User: This nanobody is a starting design against a Lactobacillus DDE-type integrase/transposase/recombinase. How does it sit?

Target: VGKVADNLLQQHFDEERPYHVLHTDITEYALTNGKKVYISPVADEASLEIPACTASYSPDMELVLGMLDELETKLPAYSHPVIHSDQGSQYQSPTYQARLKEMELVQSMS

Binder: QVQLVESGGGLVQPGGSLRLSCAASGFPIILYHLYWVRQAPGKGPEWLSHMVPIAGLTKYTDSVKGRFTISRDNAKNTLYLQMNSLKPDDTAVYYCVAGDFVNMEPLYWGQGTQVTVSS

Here is the predicted structure of the unmutated complex.
Amino acid sequence: VGKVADNLLQQHFDEERPYHVLHTDITEYALTNGKKVYISPVADEASLEIPACTASYSPDMELVLGMLDELETKLPAYSHPVIHSDQGSQYQSPTYQARLKEMELVQSMS
Amino acid sequence: QVQLVESGGGLVQPGGSLRLSCAASGFPIILYHLYWVRQAPGKGPEWLSHMVPIAGLTKYTDSVKGRFTISRDNAKNTLYLQMNSLKPDDTAVYYCVAGDFVNMEPLYWGQGTQVTVSS
């Protein structure tokens, strides 16, 4: 179990500037063949678009790190958005948090 | 096949509350952008609320912000609109809409449910 980040959004979920506040979560979805797919999108609060999304048969760190890699290709230069999630174990991972620091993203958790 | 069915509309007094339901079949609502849209007589459609797939981030138009709440029950595959502090100006047919995961474009619309706010 990793470190829980502060909730930076508790009063304001109405950001209007693109790439300032991002939201992420993981869900599973059962395919018709019985296999489960895990899906990790990140959504931009201002536009409600999803600039990055990964899917995997395994809810491992590659799922969320792959999403961050895709997000990095979309971020404006010198952007430092807040990325908000629940307190899921993937988001508490030192590996995830190190990647956020490398990308200069600010973590927020519910 | 693919279907959205709204229910829960009706006649209510000003200041009252209603909860609209939108039962989806043929697709999992967690993977779709979800909207509530209303159309009053003689007016164009008004897009009231939007819920993002998976993460569930929500936004509201100013006319309903603070009074209406969009929510989703993924186990029941059902979208809801809780409407509080209703006003005569809220009288309209209310539709649920499901939009494409990637580009948000509306794909599926329900048949609508009438809400009438009158004393």
């Amino acid at each position: 179990v990793g470190k829980v980040a502060d909730n930076l959004l508790q009063q304001h979920f109405d950001e209007e500037r693109p790439y300032h506040v991002l939201h992420t979560d993981i869900t599973e979805y059962a395919l018709t063949n019985g296999k489960k797919v895990y899906i990790s999108p990140v959504a931009d609060e201002a536009s409600l678009e999803i600039p990055a999304c990964t899917a995997s048969y395994s809810p491992d760190m590659e799922l969320v790190l792959g999403m961050l890699d895709e997000l990095e290709t979309k971020l404006p230069a010198y952007s430092h958005p807040v990325i908000h999630s629940d307190q899921g174990s993937q988001y508490q991972s030192p590996t995830y948090q190190a990647r956020l620091k490398e990308m200069e993203l600010v973590q927020s958790m519910s | 096949q693919v279907q959205l069915v709204e229910s829960g509309g009706g006649l209510v007094q000003p200041g009252g509350s209603l909860r609209l339901s939108c039962a989806a079949s043929g697709f999992p609502i967690i993977l779709y952008h979800l909207y509530w849209v209303r159309q009053a007589p003689g007016k164009g459609p008004e897009w009231l609320s939007h819920m993002v797939p998976i993460a569930g981030l929500t936004k509201y138009t100013d006319s309903v912000k603070g009074r209406f709440t969009i929510s989703r029950d993924n186990a029941k595959n059902t979208l809801y609109l809780q409407m509080n502090s209703l006003k005569p100006d809220d009288t309209a047919v209310y539709y649920c809409v499901a939009g494409d995961f990637v580009n948000m474009e509306p794909l599926y619309w329900g048949q609508g449910t009438q809400v009438t706010v009158s004393s």

Model: The structures, like every gain, loss or tie described here, are computed rather than measured. Numbering is sequential along each chain, not by an antibody scheme.

In the binder's CDR2, His50, Val52 and Pro53 cover target Leu48 and Ile50. Binder Ile54 meets target Asp25, Thr27, Ile39 and Pro41, while binder Lys59 forms a salt bridge with target Glu16. CDR1 lies against target Thr27 and Tyr29, and CDR3 reaches target Ile50 and Cys53.

User: Each step mutates the incumbent, the best binder so far. Is predicted binding better after Pro28 to Leu?

Model: No, it's worse. In CDR1, proline rests against target Tyr29; with leucine, the binder cannot be placed reliably. Proline's rigidity may help shape the loop in this pose.

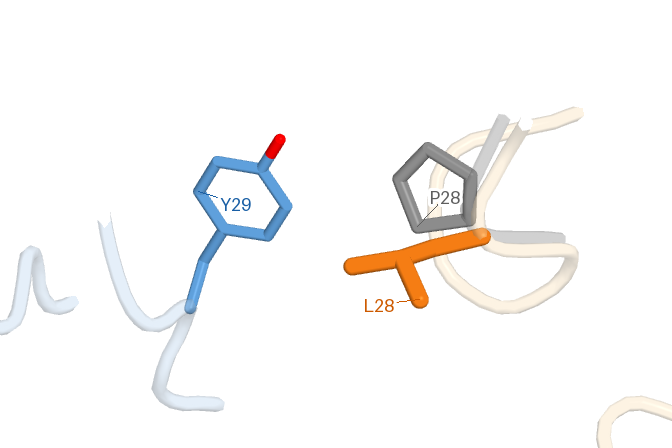
Pro28 to Leu, with the old side chain gray, the new one orange and target Tyr29 blue. In every panel, a dashed line is a polar contact in that particular model; the discussion ignores those that don't recur across predictions.

User: Is the His33 to Tyr version a better binder than the incumbent?

Model: No, it's predicted to be poorer. This CDR1 histidine only grazes target Leu48 and Ile50, and tyrosine leaves the docking uncertain. Its larger ring may fit badly.

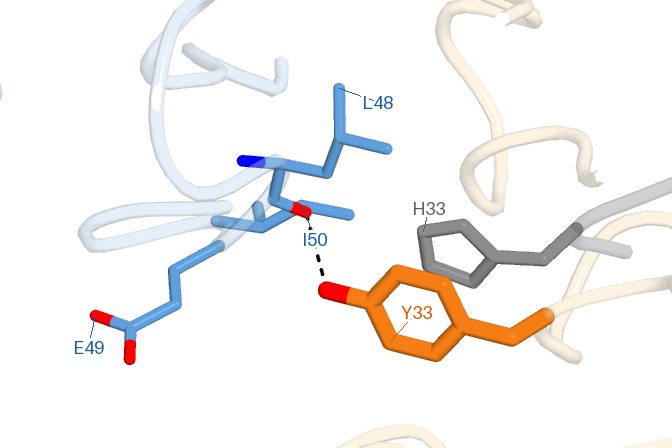
His33 to Tyr beside target Leu48, Glu49 and Ile50.

User: What does His33 to Met do to affinity?

Model: It reduces predicted affinity. Histidine's light touch on target Leu48 and Ile50 gives way to an unresolved placement. Since a flexible replacement also loses, histidine's particular shape or polarity may matter.

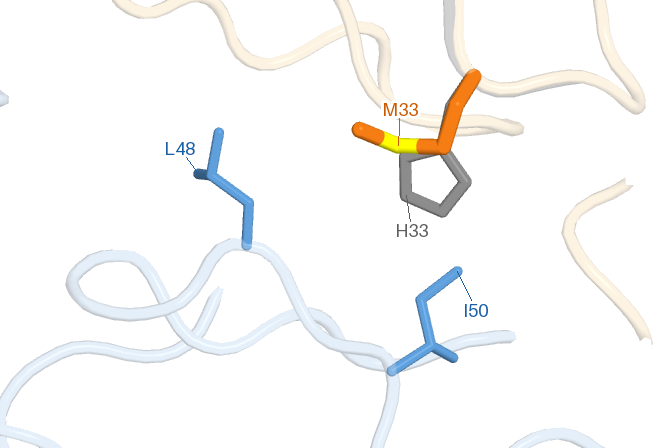
His33 to Met, overlaid on the earlier pose, near target Leu48 and Ile50.

User: If we swap Leu57 to Ile, does the binder hold on differently?

Model: Yes, it's predicted to hold better, and becomes the incumbent. Both side chains at this CDR2 position meet target His23, Glu45 and Leu48, so the contacts don't explain the gain.

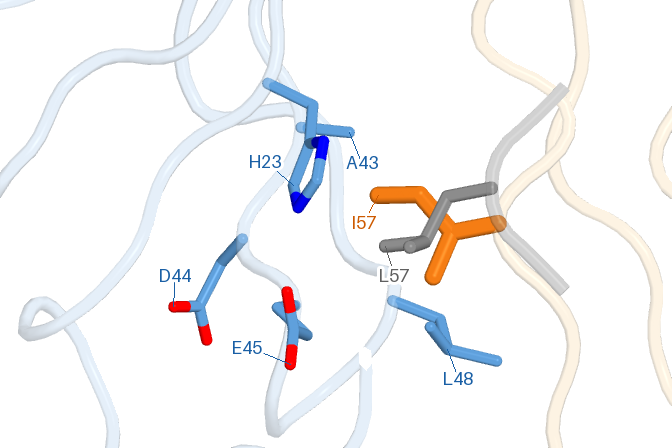
Leu57 to Ile beside target His23, Glu45 and Leu48.

User: What happens to binding with Pro28 to Phe?

Model: It's expected to fall sharply. Proline contacts target Tyr29, and although phenylalanine could in principle stack on that ring, no dependable complex emerges.

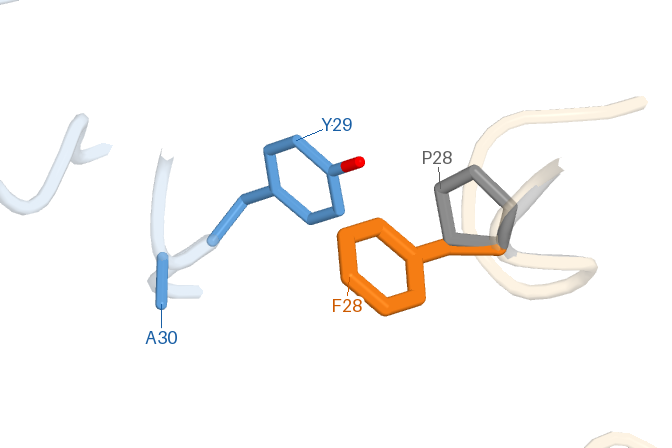
Pro28 to Phe, overlaid on the earlier pose, near target Tyr29 and Ala30.

User: Is binding better after Pro28 to Trp?

Model: No, it's predicted to be much worse. Replacing proline beside target Tyr29 again leaves the docking uncertain, suggesting that this pose accommodates large aromatics poorly here.

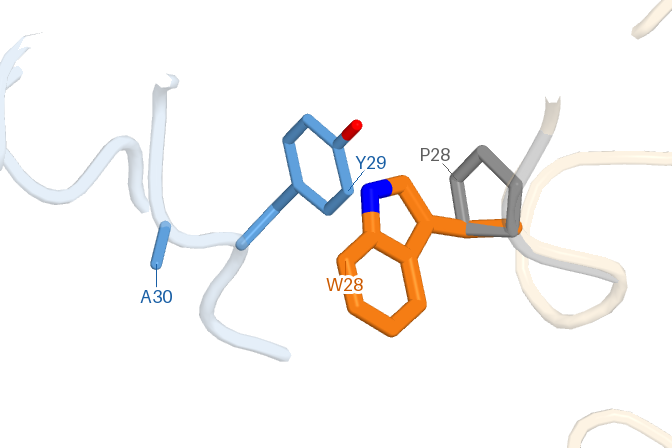
Pro28 to Trp, overlaid on the earlier pose, near target Tyr29 and Ala30.

User: Does the Phe101 to Tyr version beat the incumbent?

Model: No, it's a far poorer binder in the model. This CDR3 phenylalanine lies against target Ile50 and Cys53; the variant has no trustworthy placement. Burying a hydroxyl on that nonpolar patch may be costly.

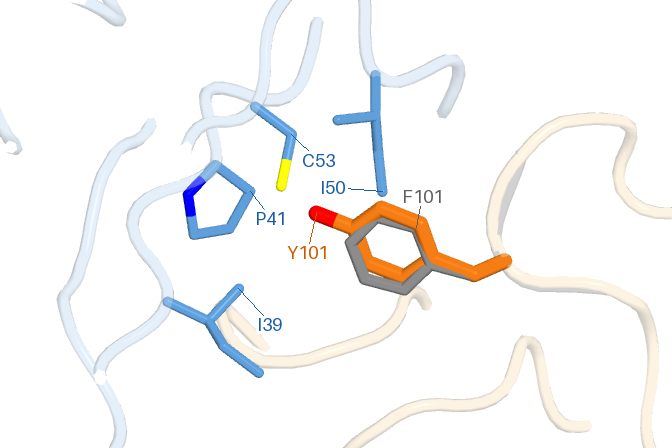
Phe101 to Tyr, overlaid on the earlier pose, near target Ile50 and Cys53.

User: What does Ala55 to Arg do to affinity?

Model: It greatly reduces predicted affinity. Alanine in CDR2 just brushes target His23, and arginine leaves the complex unresolved. A long, charged side chain may be hard to accommodate there.

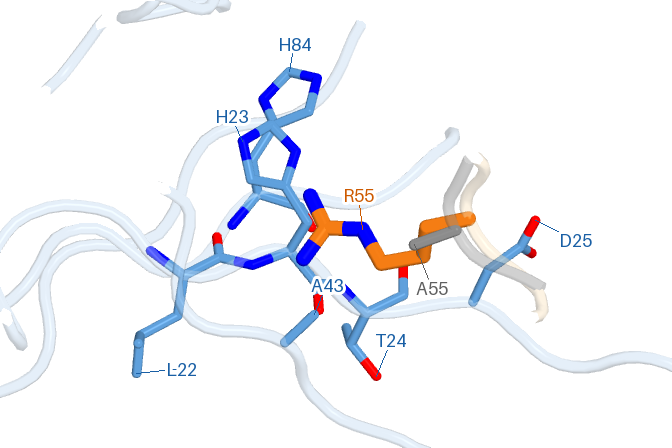
Ala55 to Arg, overlaid on the earlier pose, near target His23, Asp25 and Ala43.

User: Does swapping Ile54 to Met change the binder's hold?

Model: Yes, its modelled hold weakens greatly. Isoleucine nestles among target Asp25, Thr27, Ile39 and Pro41, whereas methionine gives no reliable fit. This strand surface may prefer a compact, branched shape.

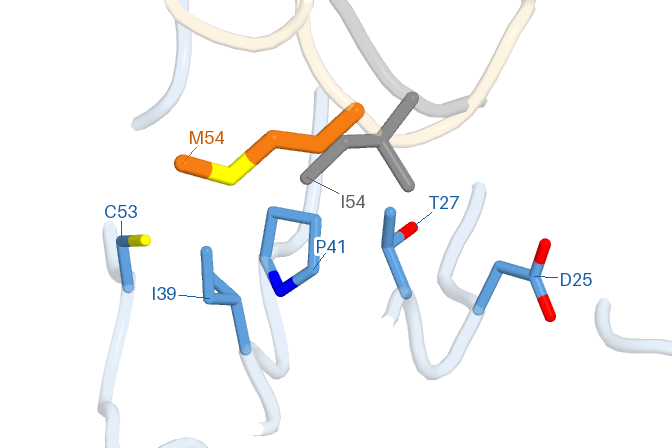
Ile54 to Met among target Asp25, Thr27, Ile39 and Pro41.

User: What happens to binding with Leu31 to Tyr?

Model: It's expected to drop steeply. In the incumbent, this CDR1 leucine touches target Tyr29 and Ile39. Tyrosine leaves the placement uncertain, perhaps through crowding.

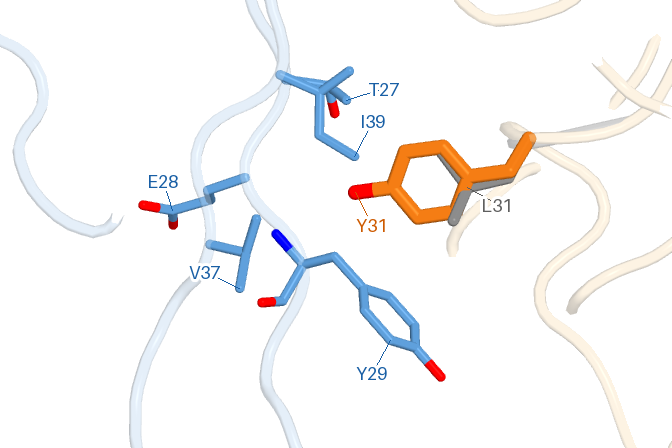
Leu31 to Tyr, overlaid on the earlier pose, near target Tyr29 and Ile39.

User: Is binding better after Ile30 to Ser?

Model: No, it's predicted to be worse. Isoleucine in CDR1 leans on target Thr27, and the variant has no convincing docking. Small, polar serine probably supplies less packing surface.

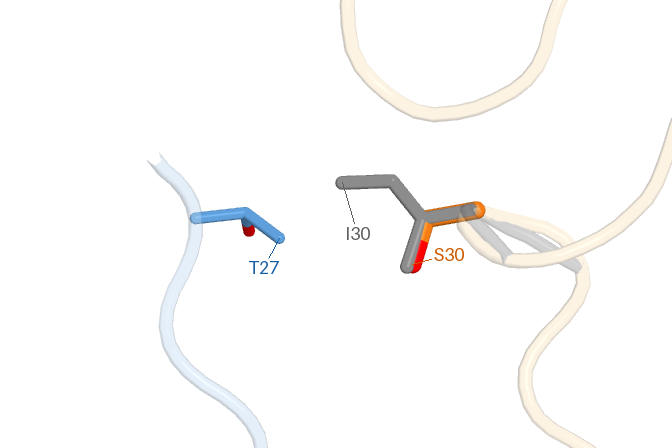
Ile30 to Ser, overlaid on the earlier pose, near target Thr27.

User: Is the Ala55 to Leu version a better binder?

Model: Yes, it's predicted to be, and joins Ile57 in the incumbent. Where alanine skims target His23, leucine reaches target Thr24, Asp25, Pro41, Val42 and Ala43. Binder Ile30 loses target Thr27, and binder Leu31 loses target Tyr29 and Ile39, but the new packing apparently outweighs that. Given arginine's result, the site seems to welcome moderate, uncharged bulk.

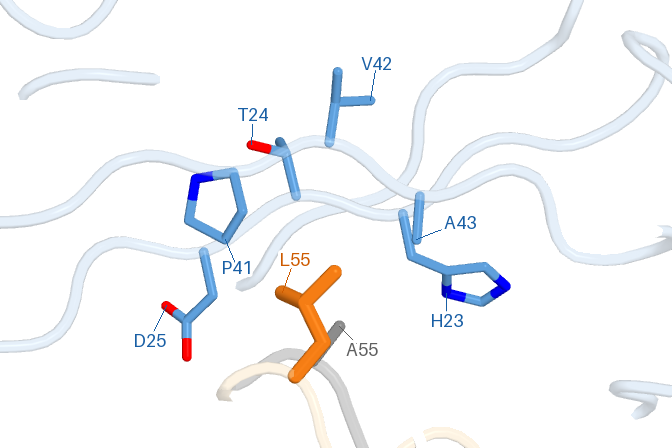
Ala55 to Leu among target Thr24, Asp25, Pro41, Val42 and Ala43.

User: What does Val52 to Asn do to affinity?

Model: It raises predicted affinity greatly, and the mutation is kept. Valine touches target Leu48 and Ile50; asparagine stays against Leu48 and hydrogen-bonds to its backbone, which valine's side chain cannot do.

The pose also shifts. Binder Ile57 regains target Leu48, and binder Lys59 recovers its salt bridge to target Glu16 while losing a hydrogen bond to the target's Glu15 backbone. Binder Pro28 and Leu55 ease away from target Tyr29 and Thr24, respectively. The new hydrogen bond plausibly anchors this arrangement.

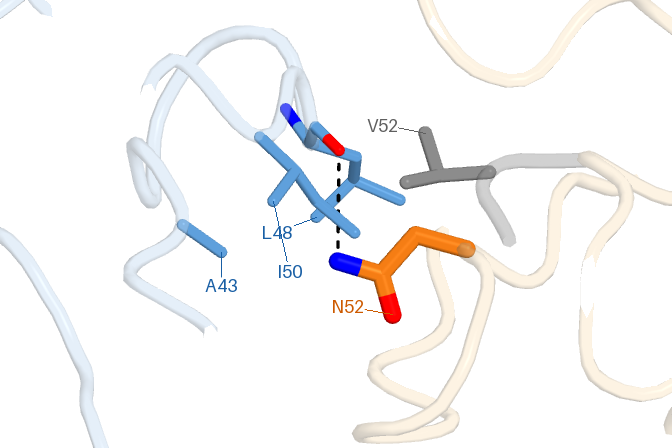
Val52 to Asn beside target Ala43, Leu48 and Ile50.

User: If we swap His50 to Ile, does the hold change?

Model: Yes, the predicted hold weakens. Both residues contact target Phe13 and Leu48. Binder Trp47 even gains target Phe13, and binder Glu105 gains target Gly2, so the contacts leave the loss unexplained.

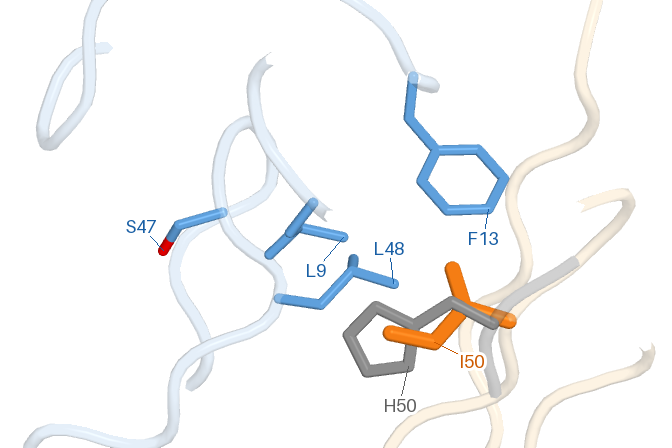
His50 to Ile beside target Phe13 and Leu48.

User: What happens to binding with His33 to Tyr on this incumbent?

Model: It's expected to fall sharply. Histidine only brushes target Leu48 and Glu49, while tyrosine presses against Leu48 and hydrogen-bonds to its backbone. However, binder Met104 loses target Glu49, so the larger ring may disturb neighbouring packing.

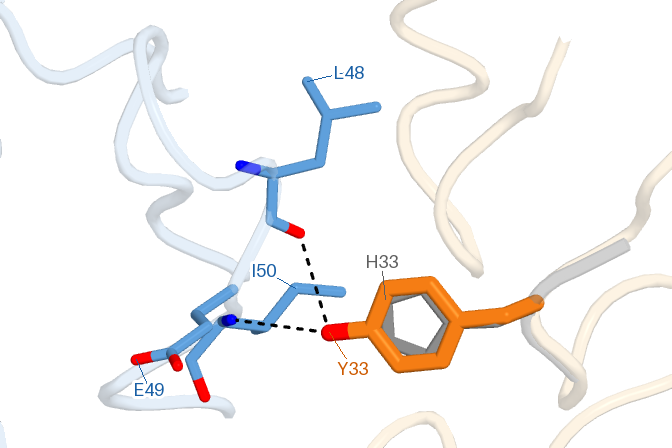
His33 to Tyr near target Leu48, Glu49 and Ile50.

User: Is binding better after Glu105 to Phe?

Model: No, predicted binding is about unchanged, so the incumbent stays. Neither side chain at this CDR3 position keeps steady contact with the target, which probably explains the tolerance.

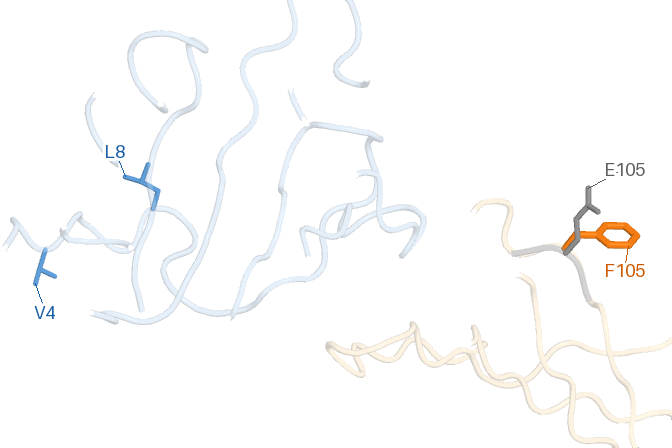
Glu105 to Phe with target Val4 and Leu8.

User: Is the Pro28 to Leu version better than the current incumbent?

Model: No, they're predicted to be on par, and proline stays. Proline now only grazes target Tyr29; leucine packs against it without clear benefit. The shifted pose may depend less on this position than the starting one does.

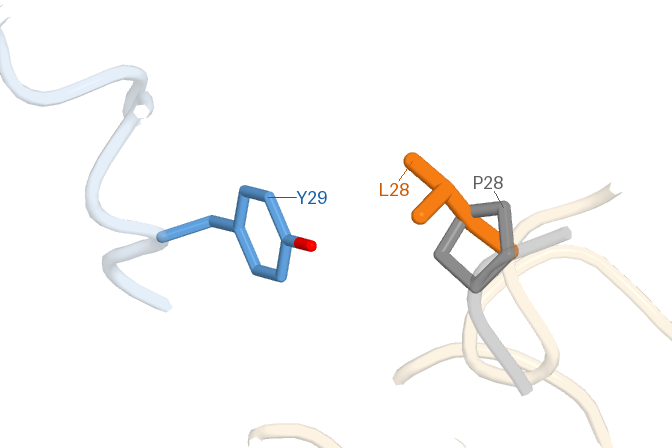
Pro28 to Leu beside target Tyr29.

User: What does Asn52 to Phe do to affinity?

Model: It reduces predicted affinity severely. Phenylalanine's side chain cannot reproduce the hydrogen bond to the target's Leu48 backbone, and no reliable complex emerges. Its bulk may add to the cost.

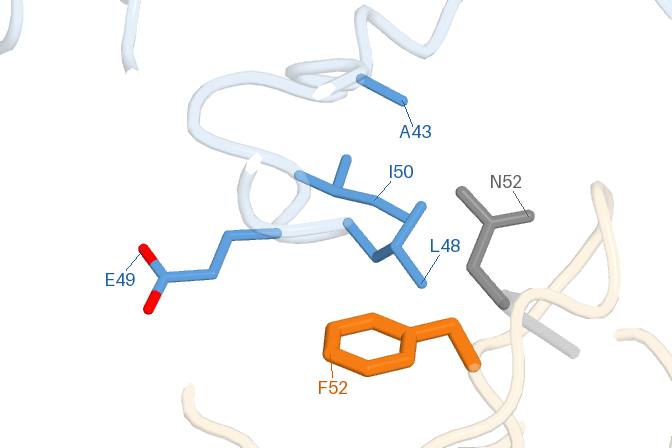
Asn52 to Phe near target Ala43, Leu48, Glu49 and Ile50.

User: Which design is best overall?

Model: The one carrying Leu57 to Ile, Ala55 to Leu and Val52 to Asn, all in CDR2. It's predicted to bind far better than the start, with a confidently modelled interface.

Final binder: QVQLVESGGGLVQPGGSLRLSCAASGFPIILYHLYWVRQAPGKGPEWLSHMNPILGITKYTDSVKGRFTISRDNAKNTLYLQMNSLKPDDTAVYYCVAGDFVNMEPLYWGQGTQVTVSS

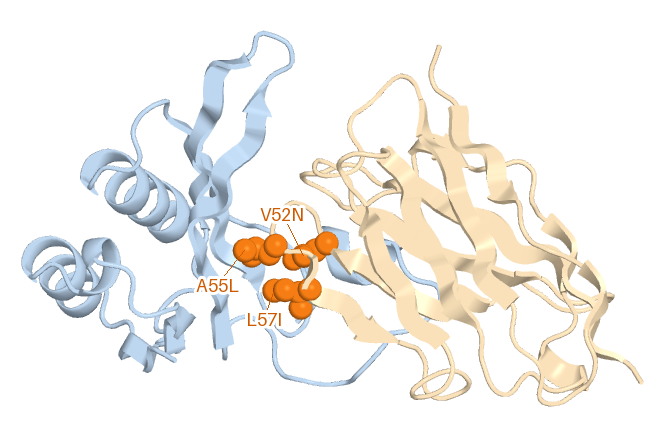
The final complex, with the target pale blue, the binder pale orange and the mutated side chains as orange spheres.

User: What does this target want from a binder?

Model: The predictions favor branched, nonpolar CDR2 side chains across the target's strands and adjoining loop: Ile54 on target Thr27, Ile39 and Pro41, Leu55 on target Asp25, Pro41 and Ala43, and Ile57 on target His23 and Leu48. Binder Pro53 and Phe101 cover target Ile50, with the phenyl ring also reaching target Cys53.

They also favor well-placed polar groups: binder Asn52 bonding to the target's Leu48 backbone, binder His50 against target Phe13 and Leu48, and binder Lys59 pairing with target Glu16 and the Glu45 backbone.

On the binder, they argue against a bulky ring at 52, arginine at 55, methionine at 54, isoleucine at 50, a hydroxyl on Phe101, and tyrosine or methionine at 33. In the earlier pose, aromatics at 28 or 31 and serine at 30 also lose. Extra contacts alone don't ensure better predicted binding; shape and chemistry have to suit the site.